User: This nanobody covers a helical surface on the GAT domain of human TOM1-like protein 2, where a hydrophobic patch is bordered by acidic side chains.

Target: EQIARLRSELDVVRGNTKVMSEMLTEMVPGQEDSSDLELLQELNRTCRAMQQRIVELISRVSNEEVTEELLHVNDDLNNVFLRYERFER

Starting nanobody: EVQLVESGGGLVQPGGSLTLSCAASGSTSRIISRAWYRQAPGKKRELVAEITIFGSTKYMDSVKGRFTISRDNAKNSVYLQMNSLRAEDTAVYYCAAHDVYAFTDDDNHWGQGTLVTVSS

How does it sit there?

Advisor: With each chain numbered sequentially, binder Ile32 in CDR1 and Val100 in CDR3 cover target Leu39 and Leu43. CDR2 lies around target Glu22, and CDR3 extends to target Ser8. All structures and binding effects here are predictions, not measurements.

User: Does I32A+F54V make a better or a worse binder?

Advisor: Neither; it is predicted to stay comparable. Binder Ala32 keeps target Val19 but lets go of Asn16, Leu39 and Leu43, while binder Val54 retains the phenylalanine's partners. Binder Ile53 shifts onto target Met23 and Leu39, which may compensate. Neither edit is kept.

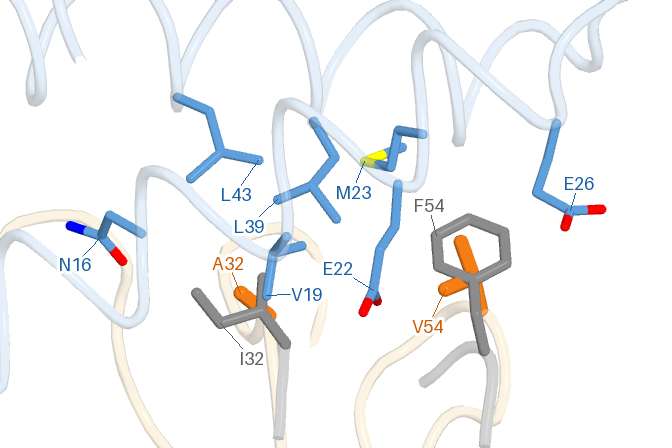
I32A+F54V, with old side chains gray, new ones orange and target residues blue, including Val19, Glu22 and Leu39. Each close-up shows one of several predicted models, with close polar atoms joined by dashes; some don't hold up in repeat predictions, and the text doesn't count them.

User: Which direction does affinity move with I32S+F54N?

Advisor: Slightly downward, in the prediction. Binder Asn54 gains a hydrogen bond to target Glu26, but binder Ser32 reaches only target Val19, and binder His98 loses its bond to target Asn16. Serine probably suits this hydrophobic patch poorly. The start remains the best design so far.

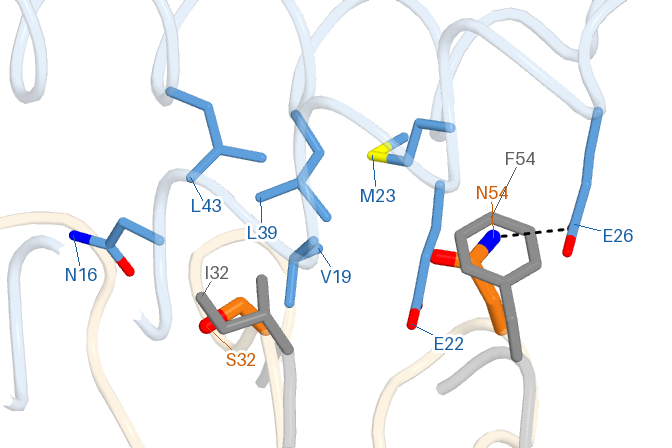
I32S+F54N beside target Asn16, Val19, Glu26 and Leu39.

User: Is the R30I+I32L variant going to bind worse?

Advisor: Yes, it is predicted to be far worse, and is dropped. Originally, binder Arg30 grazes target Leu39 and binder Ile32 sits on the hydrophobic patch. The variant cannot be placed reliably, so its contacts offer no explanation.

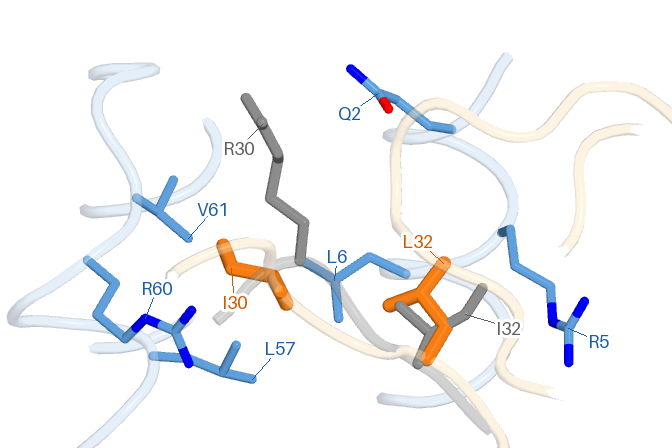
R30I+I32L, with the old binder overlaid on the new pose near target Arg5, Leu6 and Leu57.

User: Identify the impact of T52Y+F103H on binding strength.

Advisor: Predicted strength is essentially unaffected. Binder Tyr52 trades threonine's hydrogen bond to target Glu22 for packing against Lys18. Binder His103 only skims the surface, whereas phenylalanine rests on target Ala49 and Met50. Gains may offset losses, and the start stays.

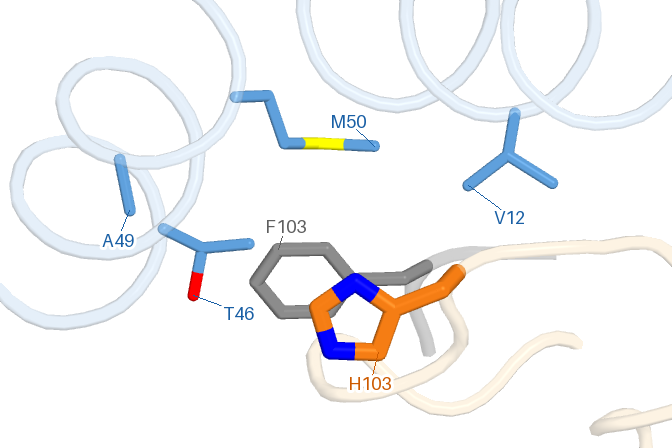
F103H beside target Val12, Thr46, Ala49 and Met50.

User: Is the binder better or worse with T57E+H98V?

Advisor: Worse, as modelled, so both edits are left behind. Binder Val98 loses histidine's packing on target Val12 and hydrogen bond to Asn16, while binder Glu57 loses a faint contact with target Lys18. Either could contribute.

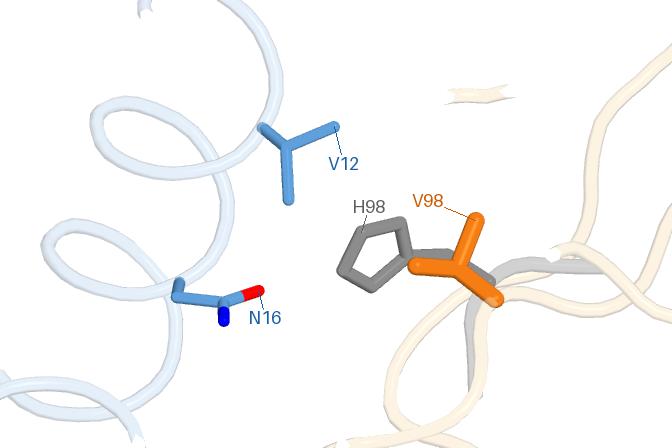
H98V beside target Val12 and Asn16.

User: Which way does S29I+D105T move affinity?

Advisor: Nowhere; predicted affinity stays put, as does the design. Binder Thr105 keeps the backbone hydrogen bond to target Ser8 and adds one from its hydroxyl, without evident benefit. Binder Ile29 remains peripheral, near target Leu39.

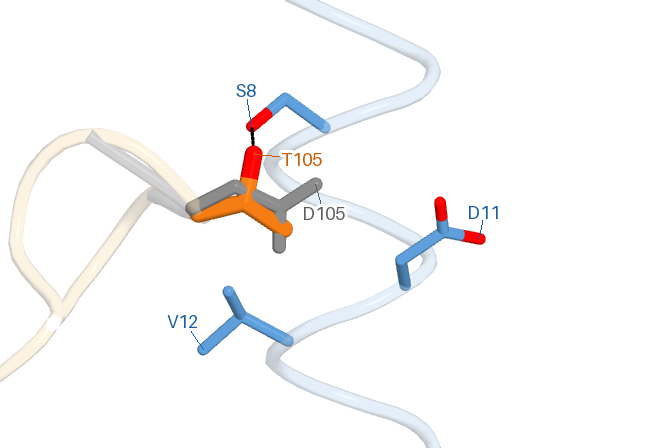
D105T beside target Ser8, Asp11 and Val12.

User: Will F103R+D105V bind worse?

Advisor: No, it is predicted to bind better, becoming the best design so far. Binder Val105 adds packing against target Ser8 to its backbone bond, while binder Arg103 gives up packing on target Ala49 and Met50. Adding a positive charge and removing a negative one may suit this acidic surface, though neither edit is isolated.

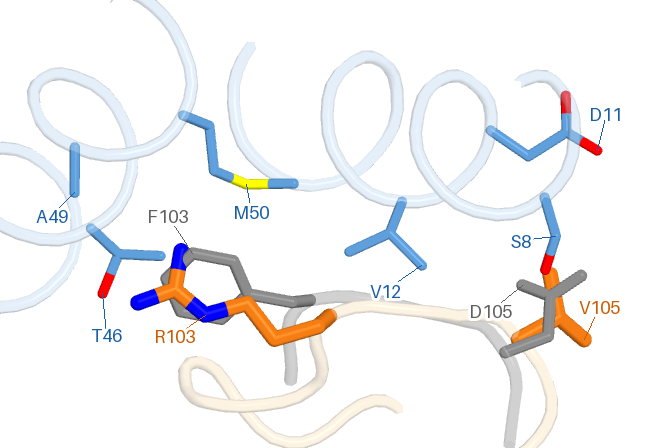
F103R+D105V beside target Ser8, Asp11, Ala49 and Met50.

User: What does Y101H+T104Y do to binding strength?

Advisor: Computed strength is about the same, so neither is adopted. Binder His101 preserves tyrosine's hydrogen bond and packing with target Glu42. Binder Tyr104 spreads beyond target Arg5 to Ser8 and Glu9, but the wider coverage brings no net gain.

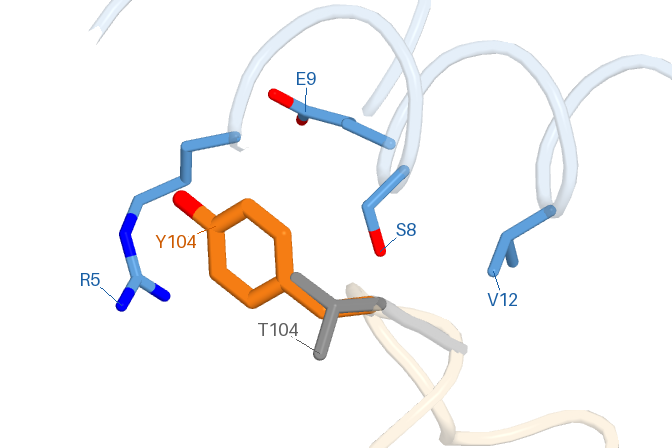
T104Y beside target Arg5, Ser8 and Glu9.

User: Does F54A+D106E give a better or a worse binder?

Advisor: A better one, by prediction, and both edits carry forward. Binder Ala54 keeps target Glu22 while releasing Met23 and Glu26. Binder Glu106 hydrogen-bonds to target Ser8, which the shorter aspartate hardly reaches. The extra reach may help, as may removing a greasy ring from between acidic residues.

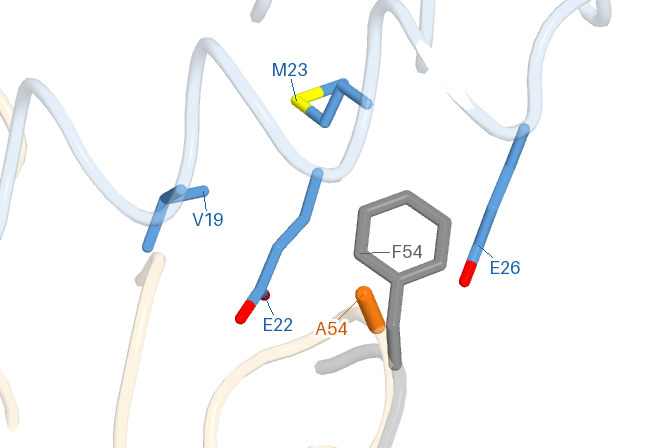
F54A beside target Glu22, Met23 and Glu26.

User: Where does affinity go with T104I+E106Q?

Advisor: It is expected to stay level, and the pair is set aside. Binder Ile104 adds packing on target Ser8 and Glu9. Binder Gln106 keeps the hydrogen bond to target Ser8, suggesting that this bond needs no charge.

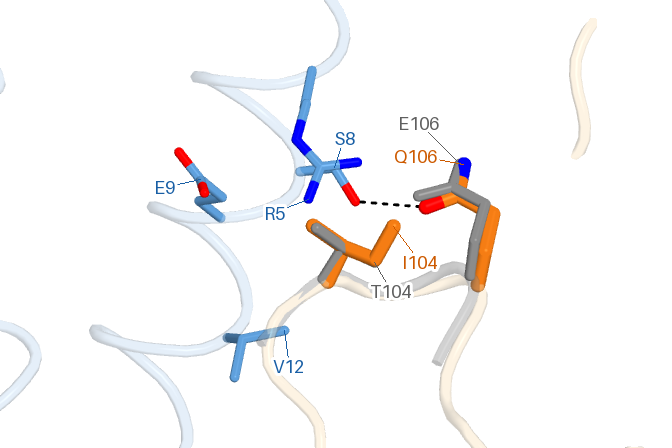
T104I+E106Q beside target Arg5, Ser8 and Glu9.

User: Is H98Q+R103P going to bind worse?

Advisor: Yes, worse in the prediction, so it is not kept. Binder Gln98 still bonds to target Asn16 but leaves Val12, and binder Tyr101 loses its bond to target Glu42. Binder Pro103 touches as lightly as arginine, but removes a positive charge and may constrain the loop.

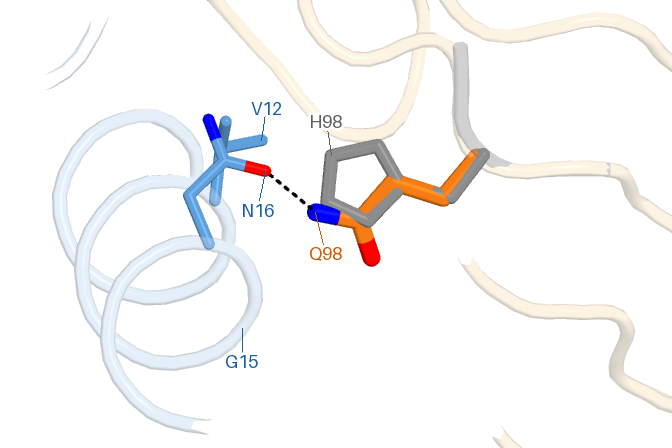
H98Q beside target Val12, Gly15 and Asn16.

User: How does I31M+A54N affect binding strength?

Advisor: Modelled strength hardly changes, and neither edit stays. Binder Asn54 adds a hydrogen bond to target Glu26, perhaps merely replacing bonds to water. Binder Met31 loses a marginal contact with target Leu39.

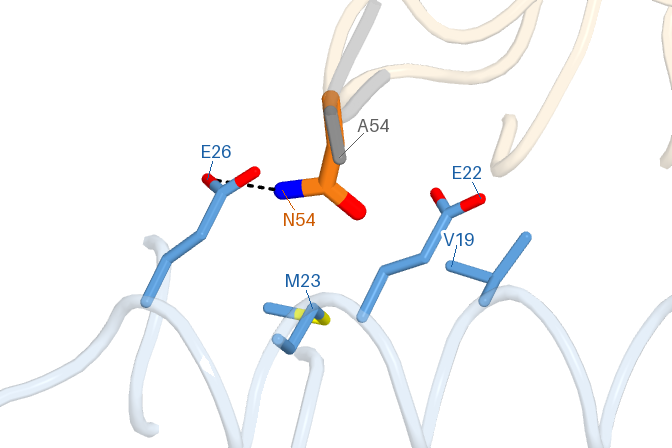
A54N beside target Glu22, Met23 and Glu26.

User: Would S29M+V100W make the binder better or worse?

Advisor: Far worse, by prediction, with no dependable pose, so it is discarded. Binder Ser29 is peripheral, whereas binder Val100 nestles against target Leu39, Glu42 and Leu43. Tryptophan may be too bulky there, although the pairing leaves the cause open.

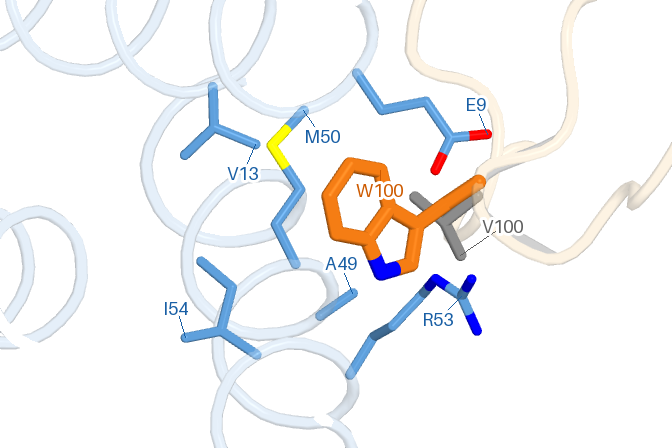
V100W, with the old binder overlaid on the new pose near target Val13, Met50 and Arg53.

User: In which direction does V100K+E106N take affinity?

Advisor: Sharply downward in the prediction, and it too is discarded. Its placement is uncertain, so explanations are tentative. Binder Lys100 would bring a charge against target Leu39 and Leu43, and binder Asn106 may be too short to reach target Ser8.

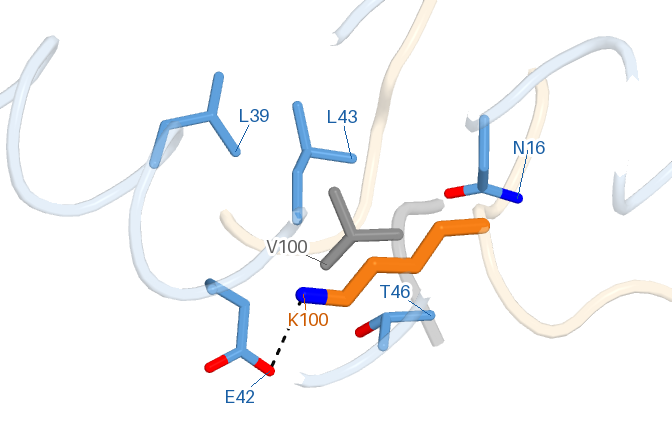
V100K beside target Leu39, Glu42 and Leu43.

User: Does I32M+A102M bind worse?

Advisor: Yes, computed binding is worse, so neither is retained. Binder Met32 keeps isoleucine's partners, and binder Met102, like alanine, only brushes target Val12 and Met50. Binder Tyr101 loses its bond to target Glu42, but the contacts do not clearly explain the decline.

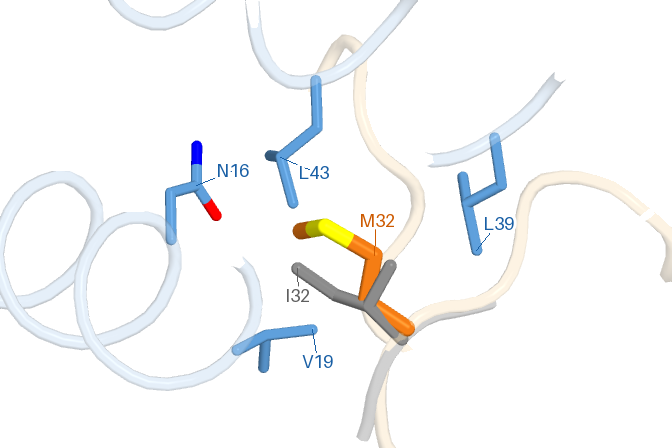
I32M beside target Asn16, Val19, Leu39 and Leu43.

User: Identify the impact of R103F+T104S on binding strength.

Advisor: Predicted strength decreases, and the best design so far stands. Binder Phe103 gains packing on target Thr46 and Met50, while binder Ser104 loses target Arg5. Arginine's charge near target Glu9 may be worth more than aromatic packing, but the serine could also be responsible.

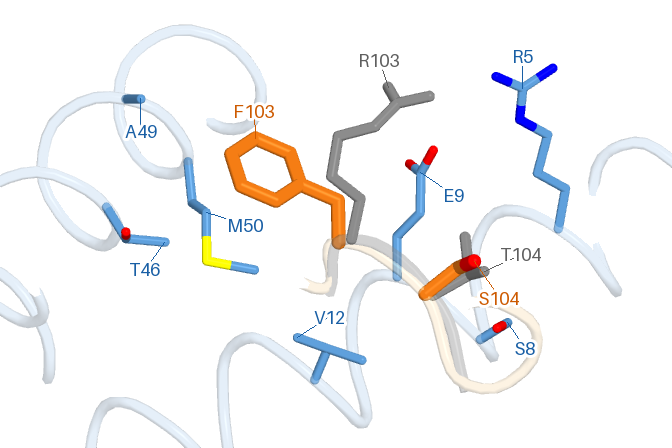
R103F+T104S beside target Arg5, Glu9, Thr46 and Met50.

User: Is A54R+K58N a better or a worse binder?

Advisor: Slightly better, as predicted, and both edits are kept. Binder Arg54 extends beyond target Glu22 to Met23 and forms salt bridges with target Glu26 and Asp36. Binder Asn58, like lysine, scarcely meets target Lys18. Charge pairing is a plausible reason, though it is not isolated.

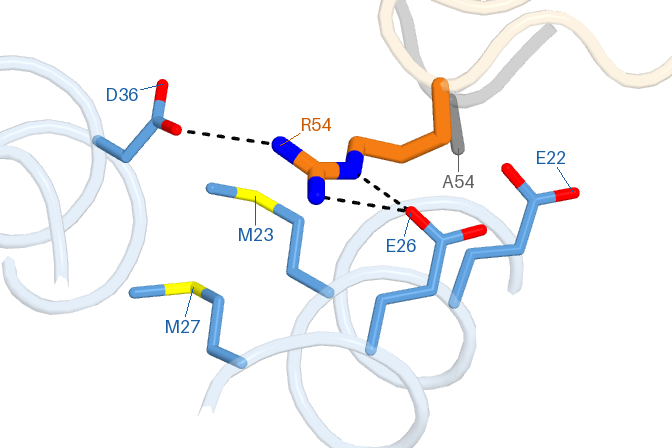
A54R beside target Glu22, Met23, Glu26 and Asp36.

User: Which way does affinity move with H98S+Y101S?

Advisor: Predicted affinity holds about steady, and the edits are not adopted. Binder Ser98 loses target Val12, Gly15 and Asn16, and binder Ser101 loses target Glu42. New salt bridges may compensate, joining binder Arg30 to target Glu42 and binder Glu50 to target Lys18.

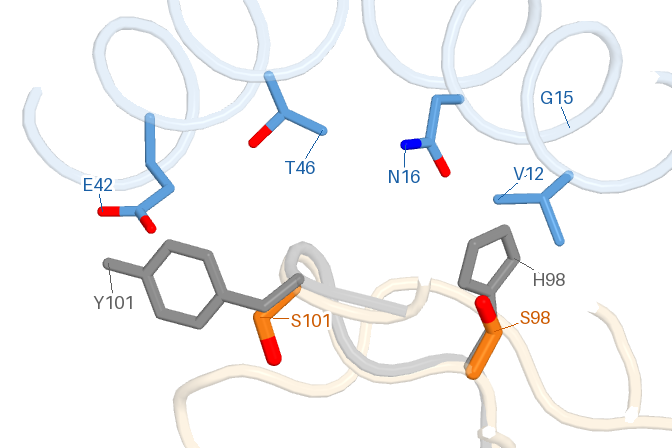
H98S+Y101S beside target Val12, Asn16 and Glu42.

User: Which design is best overall?

Advisor: The one carrying F54R+K58N+F103R+D105V+D106E, which has a confidently modelled interface and is predicted to bind far better than the start.

Its sequence: EVQLVESGGGLVQPGGSLTLSCAASGSTSRIISRAWYRQAPGKKRELVAEITIRGSTNYMDSVKGRFTISRDNAKNSVYLQMNSLRAEDTAVYYCAAHDVYARTVEDNHWGQGTLVTVSS

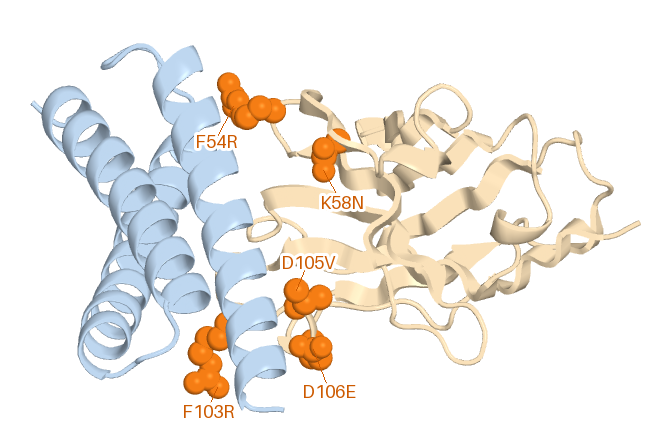
The whole complex, with the target pale blue, the binder pale orange and side chains differing from the start as orange spheres.

User: What does this target want from a binder?

Advisor: The predictions favor compact, branched hydrophobic residues at the center, with binder Ile32 and Val100 over target Leu39 and Leu43. Around them they favor hydrogen bonds: binder Thr52 and Ser56 to target Glu22, and binder Glu106 and the Val105 backbone to target Ser8. Binder His98 and Tyr101 bond to target Asn16 and Glu42, but appear replaceable when other contacts form.

At the acidic edges, they lean toward positive charge, with binder Arg54 reaching target Glu26 and Asp36, and binder Arg103 near target Glu9. They disfavor variants with tryptophan or lysine at binder position 100, or leucine or methionine at 32, and show no gain from extra bulk at 104. Because the edits come in pairs, each of these preferences remains an inference.